# Interface edits in a minibinder against a Flavobacterium NrtR protein

The binder covered a surface formed by a helix, a short exposed strand and nearby loops of the NrtR DNA-binding winged helix domain-containing protein from Flavobacterium. All structures and binding effects described here were computed, and none should be taken as an experimental measurement.

Target sequence: MNEVTIDCVVFGYDNGSLKVLLSKGNKGVGTKWGLISGIAKDAKKADETALDLLNEFGNFENVFLKQLTEGAGTNSQTLRYYTVINIEDYRVKFGVVDLYQRWFMITDVPDLIQDHNLILDYSLYQLEKCVRESPVDFNLLPEKFTISELMNLYKGILGIETDKDSFSRNFLKQKVVVPLKEKKENVSEKGDKLYKFNAAFFNKCASKDFVLDF

Starting minibinder, 69 residues: MSREEEDDLFRFLRKSLARGVEILRFRRVRQGGRAYFVITFLRNGSREVLRLSAEFAVHVIRRYFPRRR

Here is the predicted structure of the unmutated complex.
Amino acid sequence: MNEVTIDCVVFGYDNGSLKVLLSKGNKGVGTKWGLISGIAKDAKKADETALDLLNEFGNFENVFLKQLTEGAGTNSQTLRYYTVINIEDYRVKFGVVDLYQRWFMITDVPDLIQDHNLILDYSLYQLEKCVRESPVDFNLLPEKFTISELMNLYKGILGIETDKDSFSRNFLKQKVVVPLKEKKENVSEKGDKLYKFNAAFFNKCASKDFVLDF
Amino acid sequence: MSREEEDDLFRFLRKSLARGVEILRFRRVRQGGRAYFVITFLRNGSREVLRLSAEFAVHVIRRYFPRRR
Repeated sequence: MNEVTIDCVVFGYDNGSLKVLLSKGNKGVGTKWGLISGIAKDAKKADETALDLLNEFGNFENVFLKQLTEGAGTNSQTLRYYTVINIEDYRVKFGVVDLYQRWFMITDVPDLIQDHNLILDYSLYQLEKCVRESPVDFNLLPEKFTISELMNLYKGILGIETDKDSFSRNFLKQKVVVPLKEKKENVSEKGDKLYKFNAAFFNKCASKDFVLDF
Repeated sequence: MSREEEDDLFRFLRKSLARGVEILRFRRVRQGGRAYFVITFLRNGSREVLRLSAEFAVHVIRRYFPRRR
């Protein structure tokens, strides 16, 4: 079997902002930034290789890794993945970004090597689609969260701007979230109710009917 | 897809492929019940082939080149 190139788009959610992890491969002075990349022995090793690449930058034990199966790209011997992590939830092995790896705001991404800008845009498109359909897949919020935390997630990934009351009513009306009785952990704000995602709603085909209306 | 929309897509691709590319060929194909665009382009003297899902291509056009009335 032939070796395959593995490209990984590693998104980081950082308290209302979306970032991407980029690398200067080969430690090259004067080289452009690119995606996290590696070589798998063959296609059967691709998932394992992708996880190994991520673990070079942190202990990413509970990440959802999604293979991009719809075509965007120029090299047929390349398999591509994306994920999103909550940066605060993971110990970053390079808590100080070294010379060859760095988090970039998604809005500040430089020109990348090869087709990596295209792959990044495609991955962002897929991430946005998945978050609209099933945000529970990525473990970006704690099990119990406030409406402000949920709103910040959608603002950070999708760029949505709306007021808290309209957002809350919309998500409750659509049964995206379930209110909980617990209120103690968020006593600093009146009405800091806790919620959880309605996973049953997202696990059925009803998630395809969920579209956040702007 | 209209010629105007094709031109918009090509502008996006020239920007996204990191270097000034020359689009040589553009065609539609179906594979596994899905529509794709297959683009042949020249970069640094080498011919390369890009596959792009039609769904994503439409997204790009609408996102970055919204129509005027």

The target helix presented L118, Y122 and Y125 among the charged residues D121, E128 and K129. Binder F12 and S16, in the first helix, lay against target L118, while the second helix brought binder E55, F56, H59 and R63 to the same face. The binder's third strand ran alongside target G71 to T74, held by backbone hydrogen bonds. The starting design served as the initial running best.

## 1. S16Y/R51E

Binder S16 rested on target L118, and binder R51, in the third strand, shared a backbone hydrogen bond with target G73. The edited design underperformed the start in silico and was set aside. It could not be placed reliably on the target. Tyrosine may have crowded L118, or glutamate may have been repelled by target E70, but the edits were not separated.

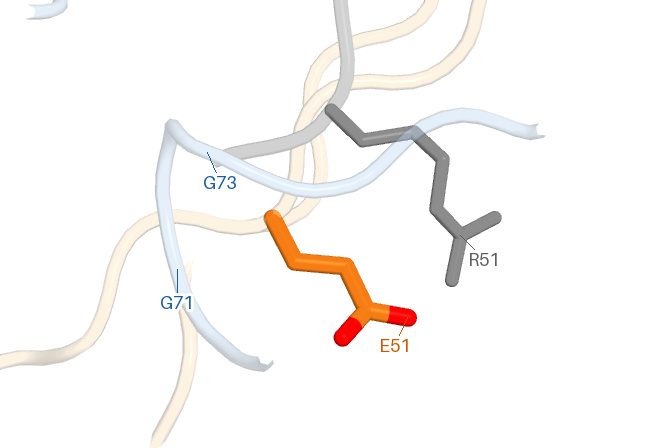
R51E is shown near target G71 and G73, with the old side chain in gray, the new one in orange and target residues in blue. Here and below, any dashes link polar atoms that lie close in one sampled model; some don't hold up in repeat predictions, and the text doesn't count them.

## 2. R51H

Histidine replaced binder R51, the backbone partner of target G73. This edit was predicted to boost binding greatly, and the design became the running best. H51 kept the backbone hydrogen bond, and binder S53 gained packing against target G71. A shorter side chain may have let the strands settle together, although so modest a change in contacts did not fully explain the gain.

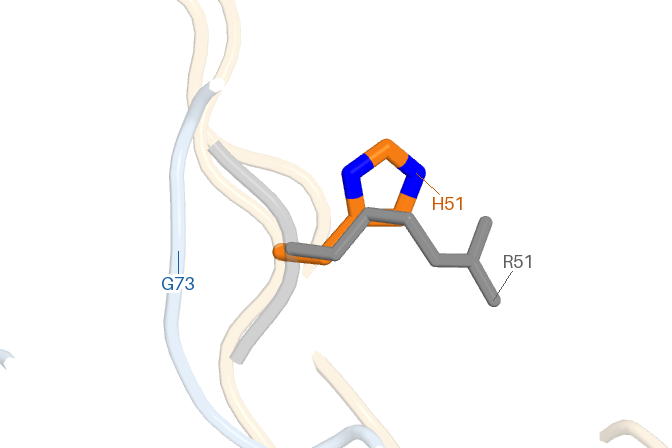
R51H is shown beside target G73.

## 3. F26M/S53L

Binder F26, in the first strand, had no consistent target contact, whereas S53, in the third, lay against target G71 and bonded to it backbone to backbone. The pair was predicted to be beneficial and was carried forward with R51H. M26 also lacked a steady partner, L53 retained both interactions with G71, and binder R43 lost a hydrogen bond to the backbone of target Q114. These contacts did not account for the improvement, and neither edit could be credited alone.

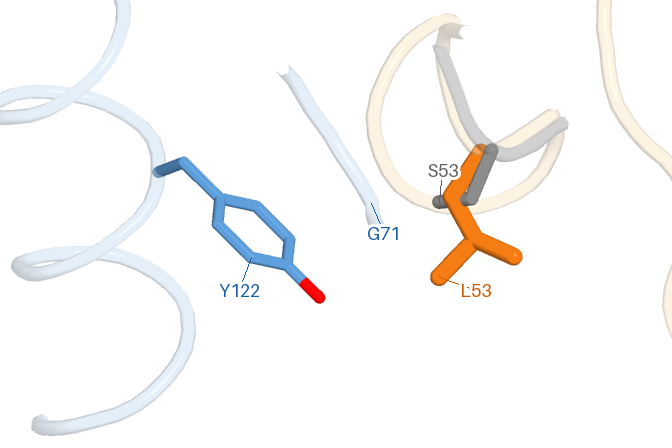
S53L appears with target G71 and Y122.

## 4. H59R

Binder H59, in the second helix, leaned on target Y125. With arginine there, the design was far less likely to bind, by the model, and was dropped. No dependable binding arrangement emerged. A compact ring probably suited the tyrosine better than a long, flexible cation, which may also have been repelled by target K129.

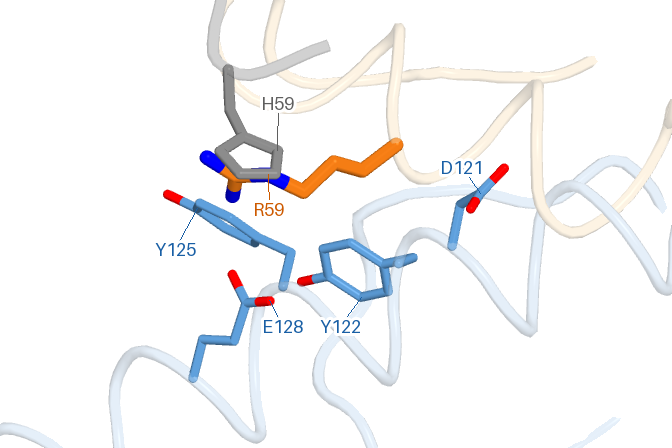
H59R is drawn with target D121, Y122, Y125 and E128.

## 5. L17T/Y64R

In the first helix, binder L17 grazed target Q114, D115 and L118; in the second, binder Y64 hydrogen-bonded to target D121. Together the edits were predicted to be strongly deleterious, and neither was kept. The binder's position became uncertain. Threonine may have weakened the helix and its nonpolar packing, while arginine, despite a charge complementary to aspartate, may not have reproduced the geometry of tyrosine.

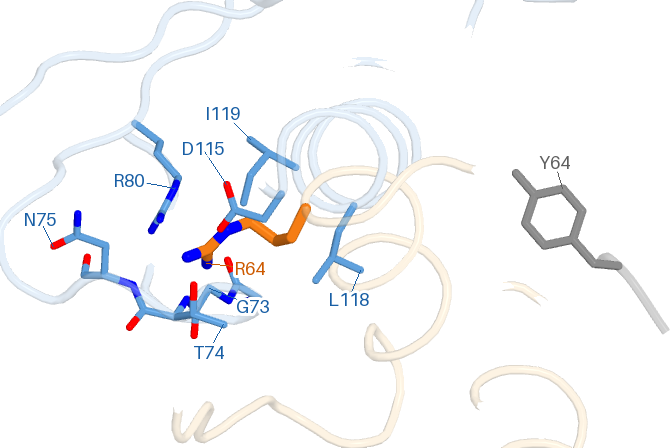
Y64R is shown with target residues including A72, T74, D115 and L118.

## 6. F41H/H59M

Binder F41 reached from the second strand to target T74, and binder H59 contacted target Y125. The design underperformed the running best by a wide margin in silico and was discarded. It yielded no well-defined complex. Loss of the ring at position 59 would fit the H59R result, but a more polar residue at position 41 could equally have disturbed packing.

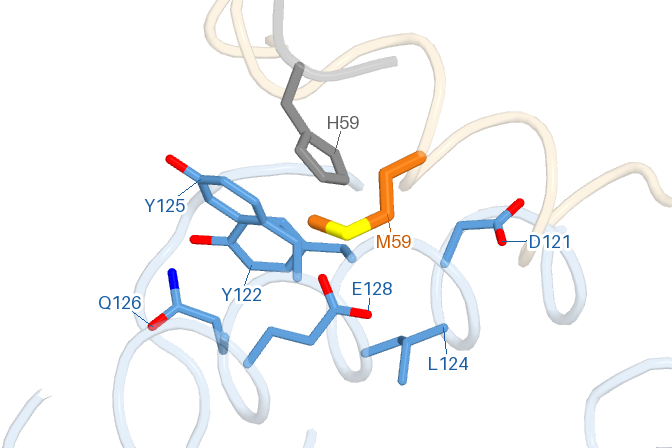
H59M appears near target residues including Y122, Y125 and E128.

## 7. L13I/F56H

Binder L13, in the first helix, brushed target L118. Binder F56 sat centrally, among target A72, L118, D121, Y122 and Y125. These edits were predicted to diminish binding sharply and were not retained. The binder adopted a different pose, in which H56 packed against and hydrogen-bonded to target N62, and I13 had no persistent contact. The smaller, more polar histidine probably suited the original hydrophobic patch poorly, although L13I may have contributed.

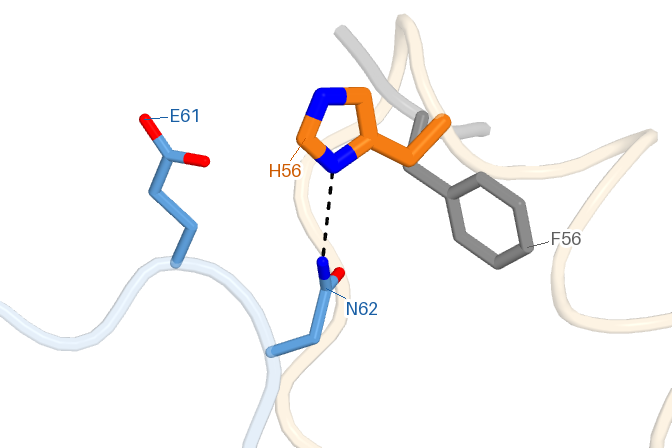
F56H is shown with target E61 and N62.

## 8. R34L

Binder R34, in the second strand, made only glancing contact with target T69 and E70. By the model, leucine left the design much less likely to bind, so the running best stood. No trustworthy pose was obtained. Charges attract without close packing, and arginine may have helped orient the binder toward the acidic E70 in a way that leucine could not.

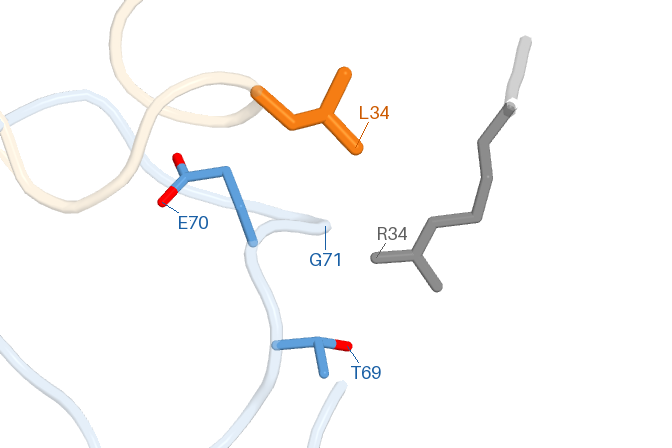
R34L is drawn beside target T69, E70 and G71.

## 9. E48H

Binder E48, in the third strand, lightly touched target T74. Histidine at this position was predicted to be highly deleterious and was rejected. The model did not settle on a placement. The faint original contact did not explain so large an effect; the glutamate may instead have stabilized the binder's own arginine-rich sheet.

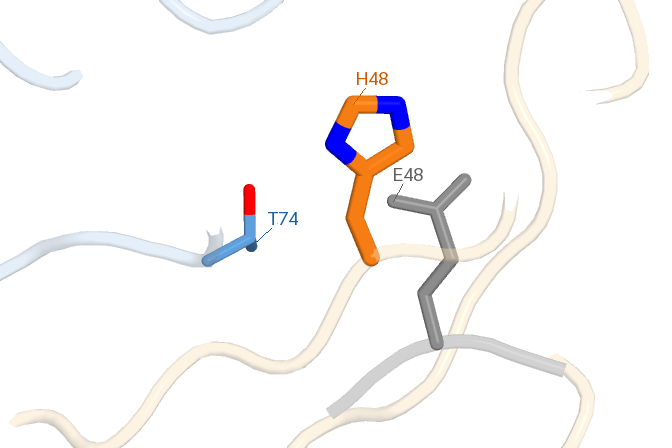
E48H appears next to target T74.

## 10. Y64L

Leucine replaced binder Y64, which hydrogen-bonded to target D121. In silico, the design badly underperformed the running best, and tyrosine was kept. The geometry of the complex was left in doubt. Leucine has neither a hydroxyl nor an aromatic ring, and together with L17T/Y64R this suggested a preference for a hydrogen-bond donor held on a rigid side chain.

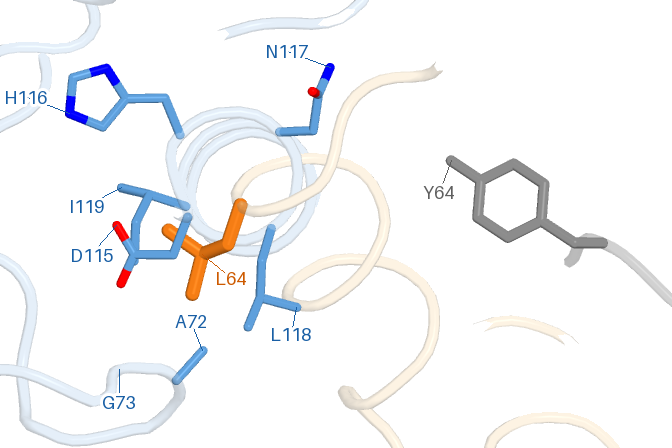
Y64L is shown with target residues including A72, D115, N117 and L118.

## 11. E48N/F56H

Binder E48 skimmed target T74, while binder F56 nestled between target A72 and the helical face from L118 to Y125. The combination was predicted to diminish binding severely and was abandoned. The binder again took another pose, with H56 hydrogen-bonded to target N62, and N48 against target F64 and hydrogen-bonded to target K66. Relocation in both F56H designs implicated the loss of phenylalanine, but neither isolated it, and position 48 was itself sensitive.

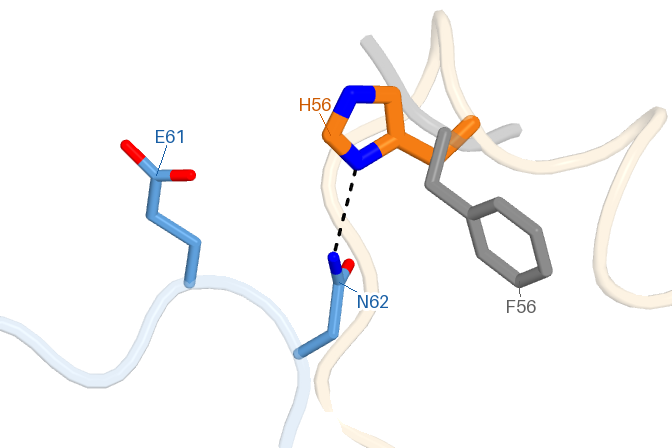
F56H is drawn alongside target E61 and N62.

## 12. L52N/F56L

Binder L52, in the third strand, lay on target A72, which binder F56 also contacted along with the target helix. The model rated this design far less likely to bind, and it went no further. It had no reliable docked arrangement. Leucine may have been too small to fill the aromatic site, and asparagine may have brought unfavorable polarity beside it.

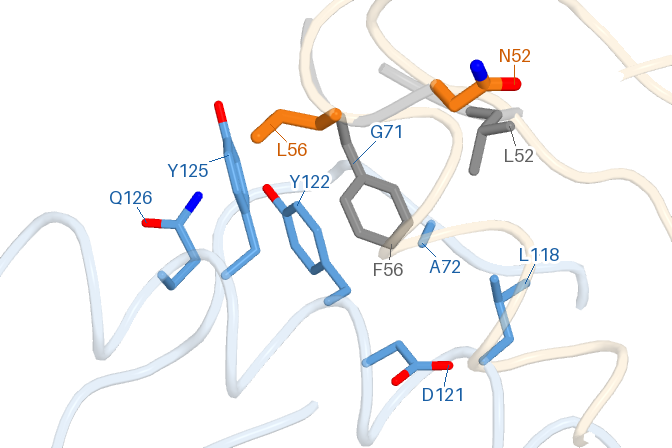
F56L and L52N appear with target residues including A72, L118, Y122 and Y125.

## 13. G20Q/Y36F

Binder G20 occupied a loop with no lasting target contact, and Y36, in the second strand, hydrogen-bonded to the backbone of target E70. The predicted effect was strongly deleterious, leaving the running best unchanged. A pose could not be assigned with confidence. Removing the tyrosine hydroxyl presumably cost that bond, although replacing a flexible glycine could also have strained the loop.

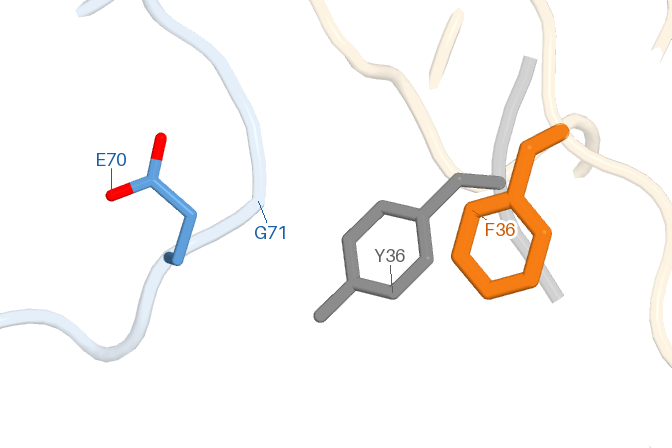
Y36F is shown near target E70 and G71.

## 14. L17V

Binder L17 made marginal contact with target Q114, D115 and L118. The valine design greatly underperformed in silico and was not adopted. V17 pressed against D115, but the binder shifted: its F12, F41 and L50 lost their packing on target L118, T74 and G73, respectively. Valine, like the threonine tried earlier, is short and beta-branched, so leucine may have been needed to support the first helix and its spacing from the target.

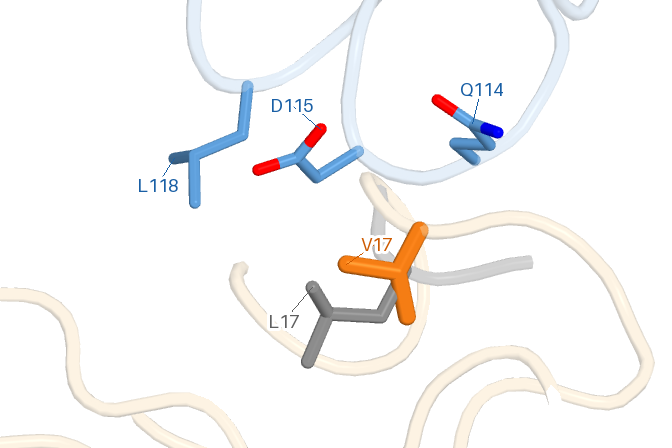
L17V is drawn with target Q114, D115 and L118.

## 15. V49A/E55W

Binder V49, in the third strand, just reached target G73 and T74. Binder E55 formed a salt bridge with target K129 and both packed against and hydrogen-bonded to target Y125. The edits were predicted to diminish binding markedly and were dropped. No convincing complex resulted. Tryptophan could not preserve the salt bridge and may have been too bulky, while alanine may have weakened the strand.

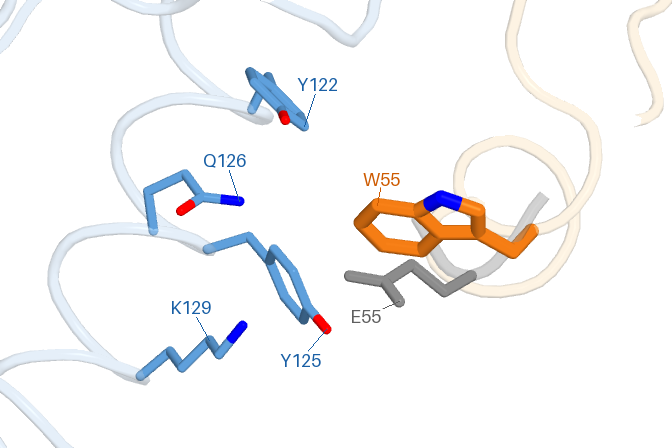
E55W appears with target Y122, Y125, Q126 and K129.

## 16. L50A/L53E

In the third strand, binder L50 contacted target G73, T74 and L118, and binder L53 lay against target G71 and paired with its backbone. This design outperformed the running best in silico and replaced it. A50 only grazed G73 and T74, while E53 kept both interactions with G71. Binder H51 gained packing on target A72 and hydrogen bonds to the backbones of target E70 and G73, as binder L52 lost its packing on A72. The smaller alanine may have let the strand reseat, though its effect was not separated from that of L53E.

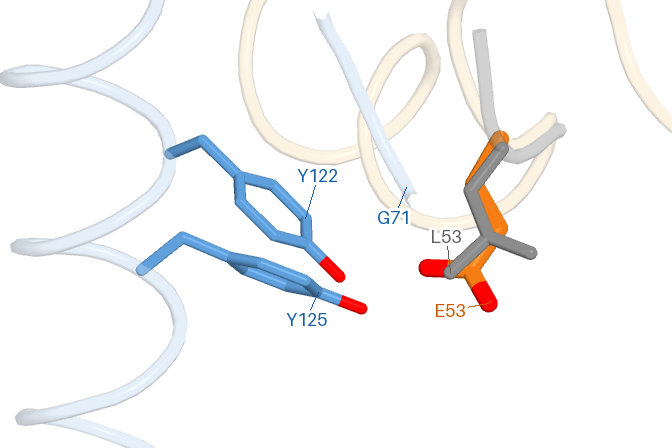
L53E is shown with target G71, Y122 and Y125.

## The resulting design and the target's preferences

Design 16 was the best overall. It differed from the start by F26M/L50A/R51H/S53E and was far more likely to bind, by the model. Its interface was predicted with confidence and included a salt bridge from binder R19 to target D111.

Final sequence: MSREEEDDLFRFLRKSLARGVEILRMRRVRQGGRAYFVITFLRNGSREVAHLEAEFAVHVIRRYFPRRR

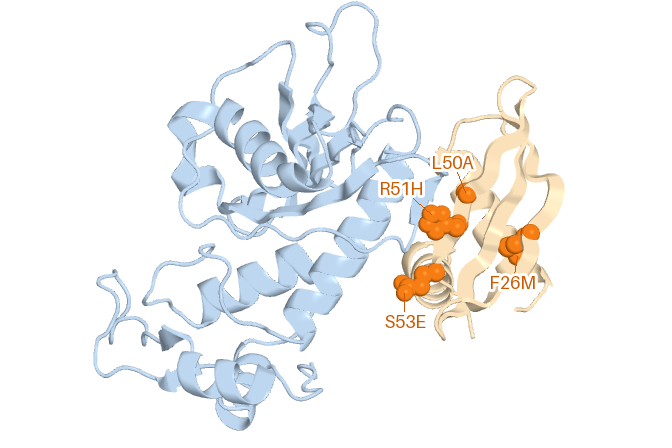
The whole final complex is shown with the target in pale blue, the binder in pale orange and side chains that differ from the start as orange spheres.

Against the target helix, the predictions favored rings: binder F56 among target L118, Y122 and Y125, binder F12 on L118, binder H59 on Y125, and binder Y64 hydrogen-bonded to target D121. Complementary charges bordered this patch, with binder R19, E55 and R63 meeting target D111, K129 and E128, respectively. Along the target strand, the predictions favored backbone pairing through binder positions 51 and 53, with binder F41 covering target T74. Histidine at 51 was the only gain traced to a single edit, whereas position 53 kept its backbone bond as serine, leucine or glutamate, and position 50 accepted alanine.

The predictions argued against replacing the rings at binder positions 56, 59 and 64, although the evidence for 56 came only from combined edits, as did that for keeping Y36, F41 and E55. They also disfavored short, beta-branched residues at binder position 17 and removal of the charges at 34 and 48, even though these positions scarcely touched the target.